Designing a minibinder against a Nitrosomonas PEP motif putative anchor domain protein

The binder covered a patch made mostly of loops, with a short stretch of helix at one side. This surface, on a PEP motif putative anchor domain protein from an unclassified Nitrosomonas, mixed aromatic and aliphatic side chains with exposed backbone and charged groups. Every structure and binding effect described here was computed, and none was measured.

Target sequence: MAAPMQWGNTGHWYEFISTPTSATDAFTFAQASTFDGMHGYLATITSADENWFVSNDIAGGSFAWLGGSDAGAPINQFTWRNGPETGQAFTYTSWWRDDPNNVGGEDYVFTNYQIGLWVDYTDSPFHRGEPIGYVIEYGDTPLPLVPEPETYAMLLAGLGLLSIAAHRRKVTEA

Starting binder, 75 residues: YLDRAERKIVRFFREKVGEKVARSVRKFFRRLRRVEEEEGEEAAREMLFEFVDNMSKQLGLDDAGKRELYRIAEE

The two are predicted to dock like this:
Amino acid sequence: MAAPMQWGNTGHWYEFISTPTSATDAFTFAQASTFDGMHGYLATITSADENWFVSNDIAGGSFAWLGGSDAGAPINQFTWRNGPETGQAFTYTSWWRDDPNNVGGEDYVFTNYQIGLWVDYTDSPFHRGEPIGYVIEYGDTPLPLVPEPETYAMLLAGLGLLSIAAHRRKVTEA
Amino acid sequence: YLDRAERKIVRFFREKVGEKVARSVRKFFRRLRRVEEEEGEEAAREMLFEFVDNMSKQLGLDDAGKRELYRIAEE
């Protein structure tokens, strides 16, 4: 029943999943989710207005993973990991106090430590017993063309050529 | 102590913005009570003032609204 919501007229849609989920599972589950032909990704935040929409309107002030991580990078060098901002260093941030401040172990970002404020944290589905959910964003990414489009396209092209040869080319060649 | 502040601040945001933000504020106060219990009253008070300041900036509150929130936080 909790359908994704569009942020204004942006063509980007957002959904909060309240199930306690570790960060790495949240990344996996978001990418496995689909809406309106789009594959999901954990929300990437590039403006204050987007941050408020995700943090308050979508997540309702609950702890929620975002799509940023410094895993595999120097400590505290976060980038967005999926979606159209993949690989971008953070330009907009909403860190609580002096976060990120982890010295080896907090590689992931969740929002709403205070409403709209982010902290870095470990790969855990709970913070002091409070569940951490996640926000899935859908937008600007058609059906999964990047991971599998070549294989899928080859299969469709093969089937299409056989069908066209049987039905459509006979008009021109006959 | 925090009960009175919560009632007033939740009402303020419900009336000024709406029920969604009011629910988010209630979630913040549950966390604030946990901070008070685990880290002490001073830590909780610091977080409450940070919250008021952050919300005032995020929502662009006018001067009257800002003064009301800070007054409640100072109780």

The binder initially used its second and third helices. Its V21, F51, M55 and L59 gathered around the target's W52 and I115, while S24 and R31 hydrogen bonded to target backbone. Each step edited the parent sequence, meaning the best design so far, and was compared with it.

The first step, K27V/E39D/K66Y, gave a large predicted gain. Valine gave up lysine's hydrogen bonds to target G60 and S62 but still rested against G61, where a compact side chain may fit well. D39 kept the salt bridge to target R128, and Y66 lay off the interface. Binder R31 added a bond to the target's Y113 backbone, while F28 and M47 gained packing. The edits shared the credit and entered the parent sequence together.

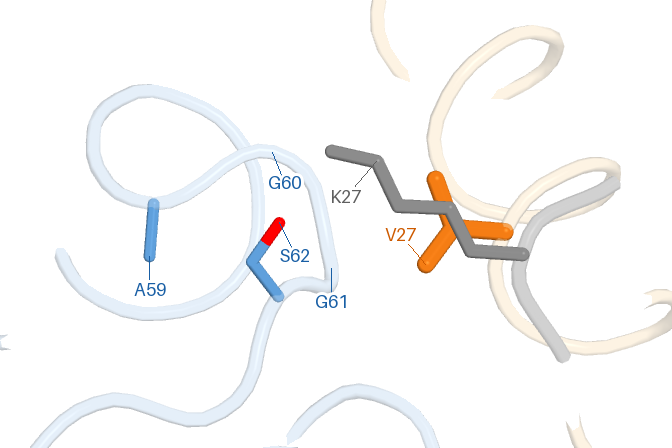
K27V beside target A59, G60, G61 and S62, with the old side chain gray, the new one orange and the target blue. These views use one predicted model apiece and draw its polar contacts as dashes; a bond that most other predictions lack is treated as absent in the text.

D39E/F51Y was predicted to destabilize the complex greatly. Either acid at position 39 paired with target R128, but tyrosine at 51 only grazed Q114 and I115, losing a backbone hydrogen bond to Q114. Binder S24 also let go of the target's G60 and G61, so the added hydroxyl may have shifted the fit.

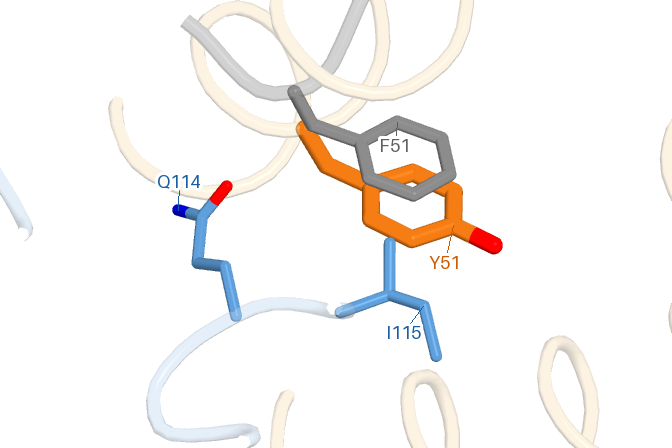
F51Y with target Q114 and I115.

V27L/E46D/L59V brought a large predicted loss. L27 still met target G61 and V59 still met W52, while D46 lost a marginal contact with R97. Hydrogen bonds from binder R31 to target Y113 and from binder N54 to target Q114 disappeared, hinting that the changed side-chain sizes disturbed the seating.

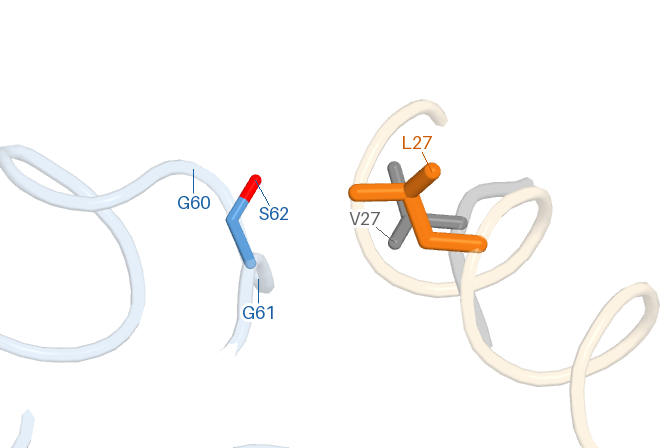
V27L with target G60, G61 and S62.

With E38N/L59M came a predicted loss. Methionine preserved the contact with target W52, but neutral asparagine could not maintain the salt bridge to R128, a plausible cost. Binder R31 again lost its bond to target Y113.

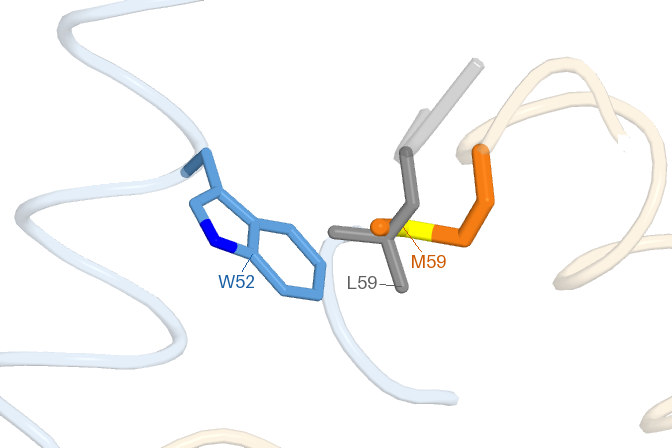
L59M with target W52.

V27N/R34K/Q58I was predicted to destabilize the complex. N27 gained a bond to the target's G60 backbone, but K34 dropped the salt bridge to E130, and I58, lacking an amide, could not bond to the I115 backbone. Binder R30 picked up target E130, apparently without making up the difference.

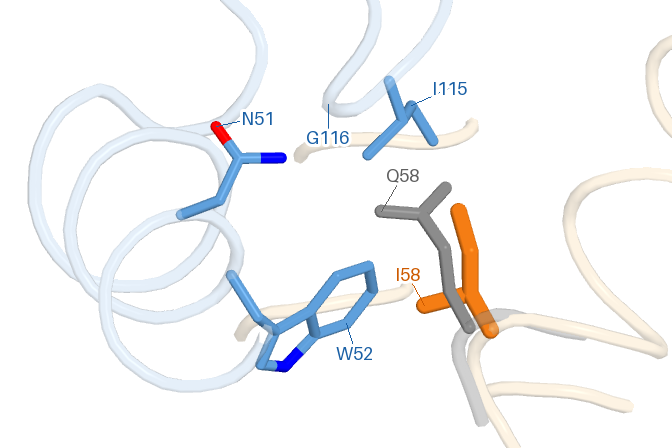
Q58I with target N51, W52, I115 and G116.

V25R/R31M/E46R produced a large predicted loss, and the binder could no longer be placed reliably. Binder R31 had bonded to the backbone of target G61, N112 and Y113, lain against F63 and paired with E130. Methionine could not supply that polar network, though the new arginines near target I115 and R97 may also have hurt.

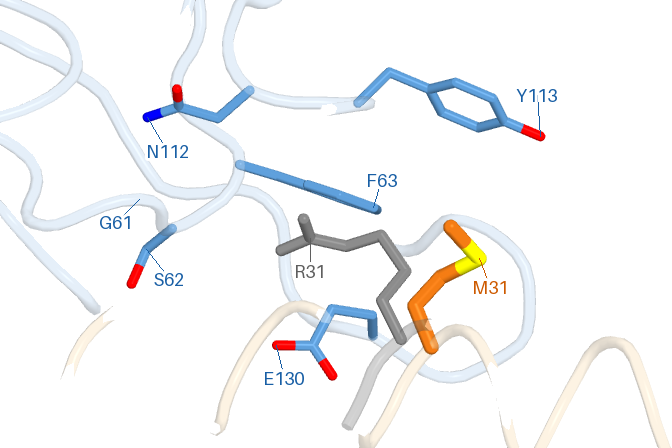
R31M with target G61, S62, F63, N112, Y113 and E130.

K57E/E74S yielded a predicted gain. Neither binder position, in the third and fourth helices respectively, touched the target consistently before or after. Binder F51 gained packing against target I115, but the contacts offered little further explanation. Both edits joined the parent sequence.

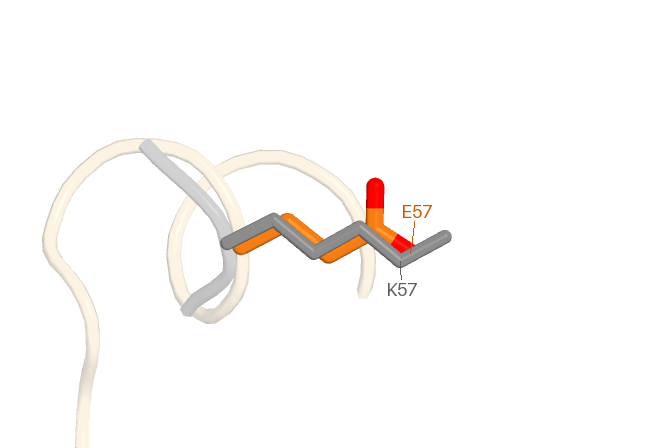
K57E, with no target residue near enough to be drawn.

For R34W/M47H/L59W, the predicted loss was large. W34 abandoned the salt bridge to target E130, and H47 traded packing against Y113 and Q114 for contact with W96 and a backbone bond to Q114. W59 still met target W52, but its bulk may have displaced neighboring Q58, which lost its bond to target I115.

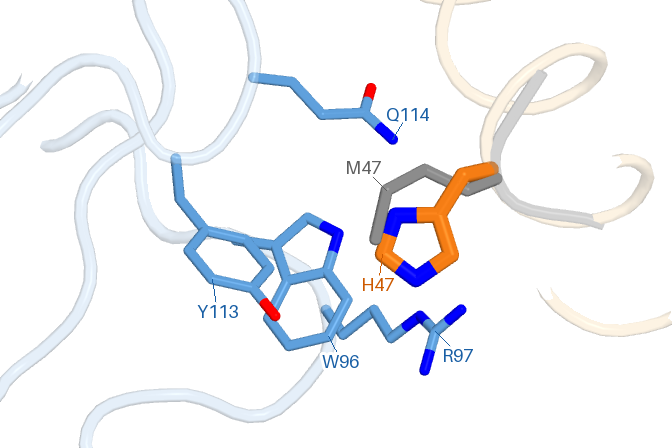
M47H with target W96, R97, Y113 and Q114.

R31V/M47G was predicted to destabilize the complex severely, leaving no trustworthy binding arrangement. Valine lacked arginine's reach and charge, and glycine removed the side chain that had lain against target Y113 and Q114. Either could have undermined the interface.

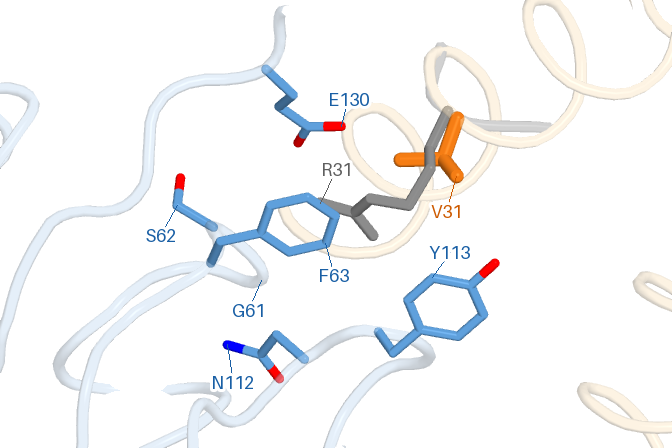
R31V with target G61, S62, F63, N112, Y113 and E130, the variant overlaid on the earlier design's pose.

E38H/F51H/L59M also led to a large predicted loss and an uncertain placement. With no dependable new contacts to inspect, the likely costs were removing the acid facing target R128 and putting a more polar ring beside I115.

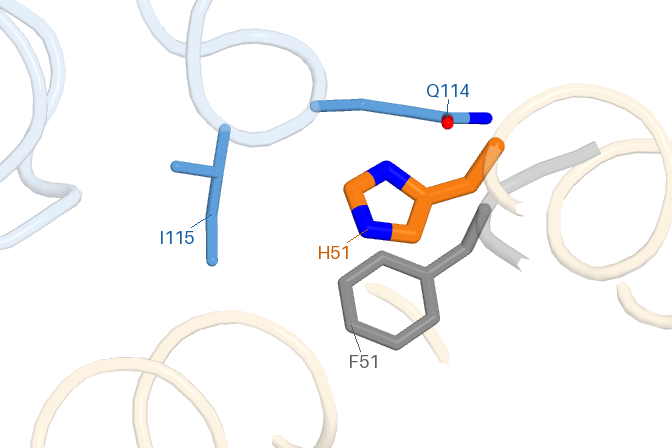
F51H with target Q114 and I115, the variant overlaid on the earlier design's pose.

A large predicted loss followed F28E/M47W/F51V. W47 retained contact with target Y113 and Q114. E28 replaced aromatic packing against Q114 and I115 with a bond to the I115 backbone, and the smaller V51 no longer reached I115. Binder S24 lost contact there too, suggesting that this hydrophobic side chain was left poorly covered.

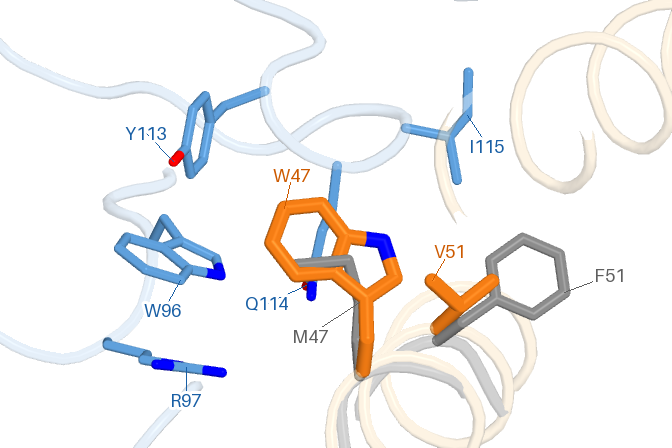
M47W/F51V with target W96, R97, Y113, Q114 and I115, the old binder overlaid on the new pose.

V25Y/E38I/F51L was predicted to destabilize the complex substantially. Y25 reached target I115, but L51 lost that contact and only brushed Q114. I38 lay against target R128 without pairing with its charge. The new nonpolar contacts seemed poor substitutes.

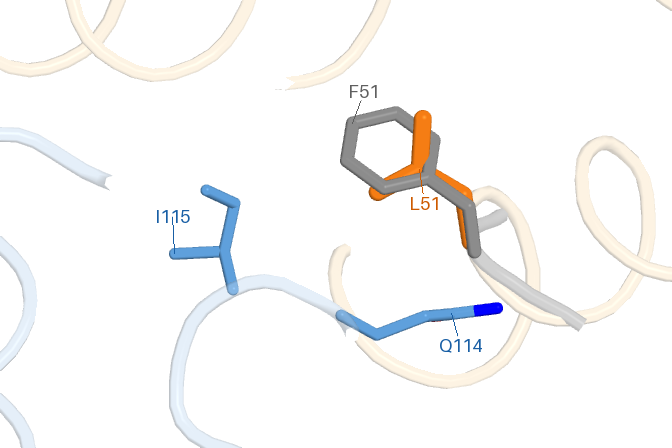
F51L with target Q114 and I115.

S24P/E38I/F51Y resulted in a large predicted loss. Proline touched target G60 but forfeited serine's hydrogen bonds to N56, G60 and G61, and it may have distorted the binder's helix. I38 again removed a salt bridge to target R128, while Y51 kept its backbone bond to Q114 but lost packing against I115.

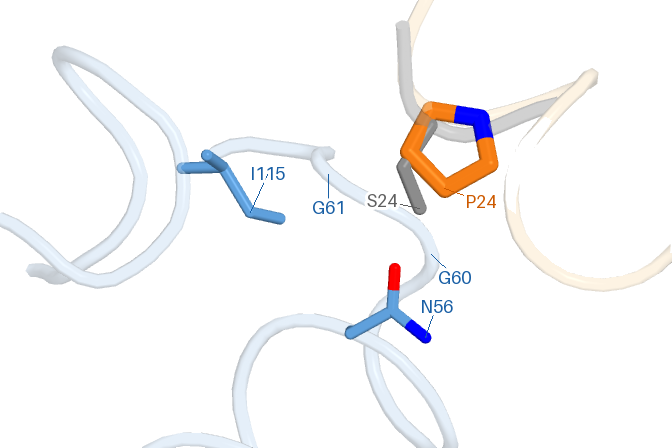
S24P with target N56, G60, G61 and I115.

S24L/V25I/F28L caused a large predicted loss, with no convincing bound structure. Leucine at 24 had no hydroxyl for the target's N56, G60 and G61 and probably needed more room. The other edits reshaped the surface facing target Q114 and I115, so the cause remained unresolved.

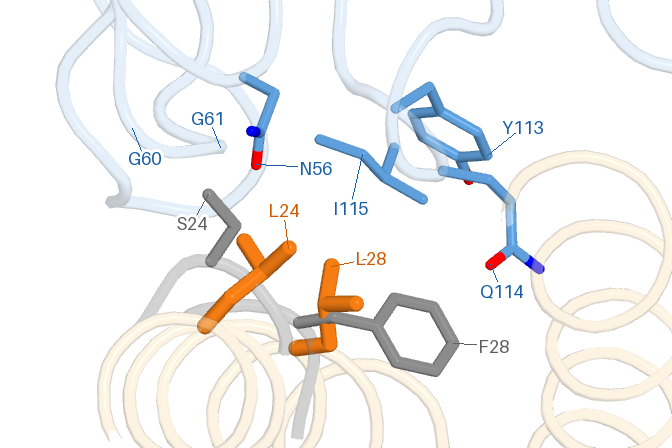
S24L/F28L with target N56, G60, G61, Y113, Q114 and I115.

F51M/Q58M left predicted binding essentially unchanged, and the parent sequence stayed. M51 only skimmed target Q114, and binder M47 lost its packing. M58 gave up the bond to the target's I115 backbone but kept W52 and added G116, which may have compensated.

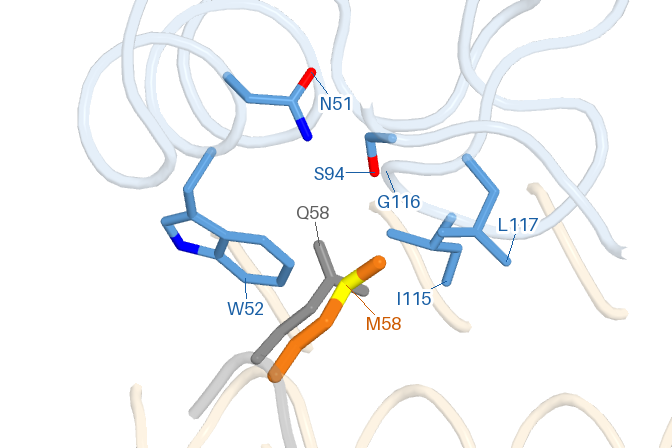
Q58M with target N51, W52, S94, I115, G116 and L117.

Y1M/M55Q/G65S was predicted to stabilize the complex. Q55 exchanged methionine's packing against target W52 and I115 for a hydrogen bond to the I115 backbone, while nearby packing rearranged. M1 and S65 lay off the interface, although replacing glycine may have steadied the fourth helix. The new bond was a plausible contributor, and all three edits entered the parent sequence.

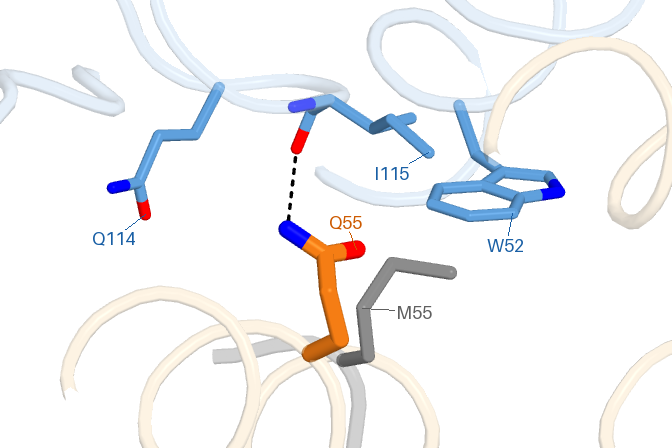
M55Q with target W52, Q114 and I115.

S24H/E46R/N54T gave a large predicted loss, and the binder's position became unreliable. Histidine probably crowded the site serine had occupied, and R46 placed a positive charge near target R97. Threonine may also have been too short to replace asparagine's bond to target Q114 and contact with L117.

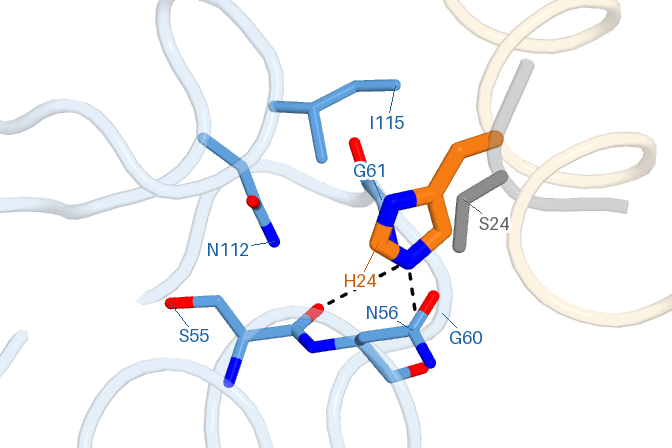
S24H with target S55, N56, G60, G61, N112 and I115.

F28S/L59W was predicted to destabilize the complex strongly. Serine lost the ring's packing against target Q114 and only grazed I115. W59 stayed on target W52, but binder V21 lost contact with it, and binder Q58 switched its hydrogen bond from the target's I115 backbone to W52. A gap at one position and crowding at the other could explain this.

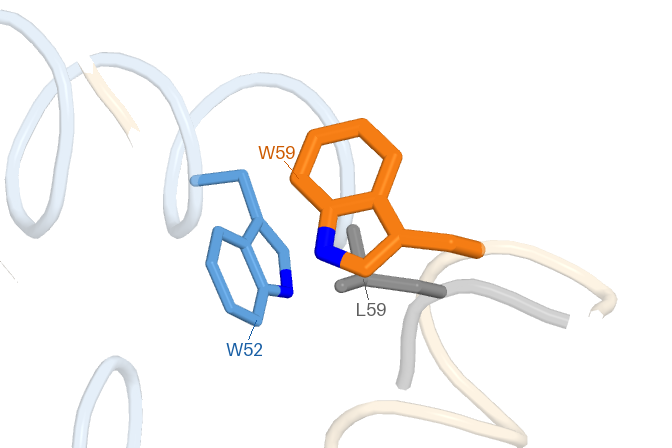
L59W with target W52.

The best design carried Y1M/K27V/E39D/M55Q/K57E/G65S/K66Y/E74S. It showed a large predicted gain over the start, with a confidently modelled interface.

Final sequence: MLDRAERKIVRFFREKVGEKVARSVRVFFRRLRRVEEEDGEEAAREMLFEFVDNQSEQLGLDDASYRELYRIASE

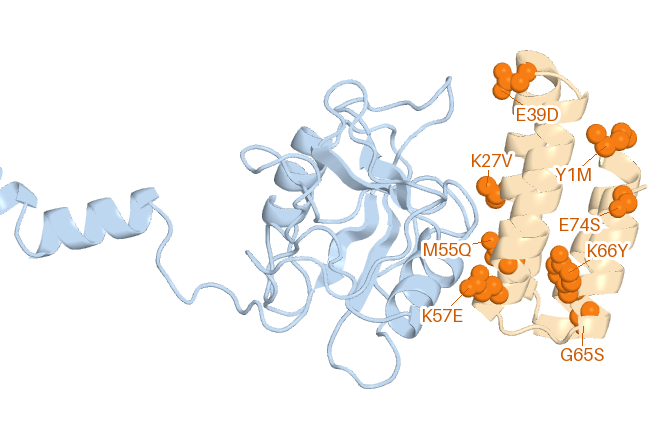
The final complex, with the target pale blue, the binder pale orange and side chains that differ from the start shown as orange spheres.

Because edits always came in groups, the preferences at individual positions remained inferences. The predictions favored a binder that satisfied the target's exposed loop backbone: a small hydroxyl at 24 for target N56, G60 and G61, arginine at 31 for G61, N112, Y113 and E130, and amides at 54, 55 and 58 for Q114 and I115. Around these, they favored compact valine at 27, phenylalanine at 28 and 51 against target Q114 and I115, and V21 and L59 against target W52. Methionines at 51 and 58 were tolerated as a pair.

The favored charges complemented the target, with binder R34 facing E130, E38 and D39 facing R128, and E50 facing R97. The predictions argued against bulk or proline at 24, replacing R31, losing the ring at 28, tyrosine at 51, tryptophan at 59, and removing the acid at 38.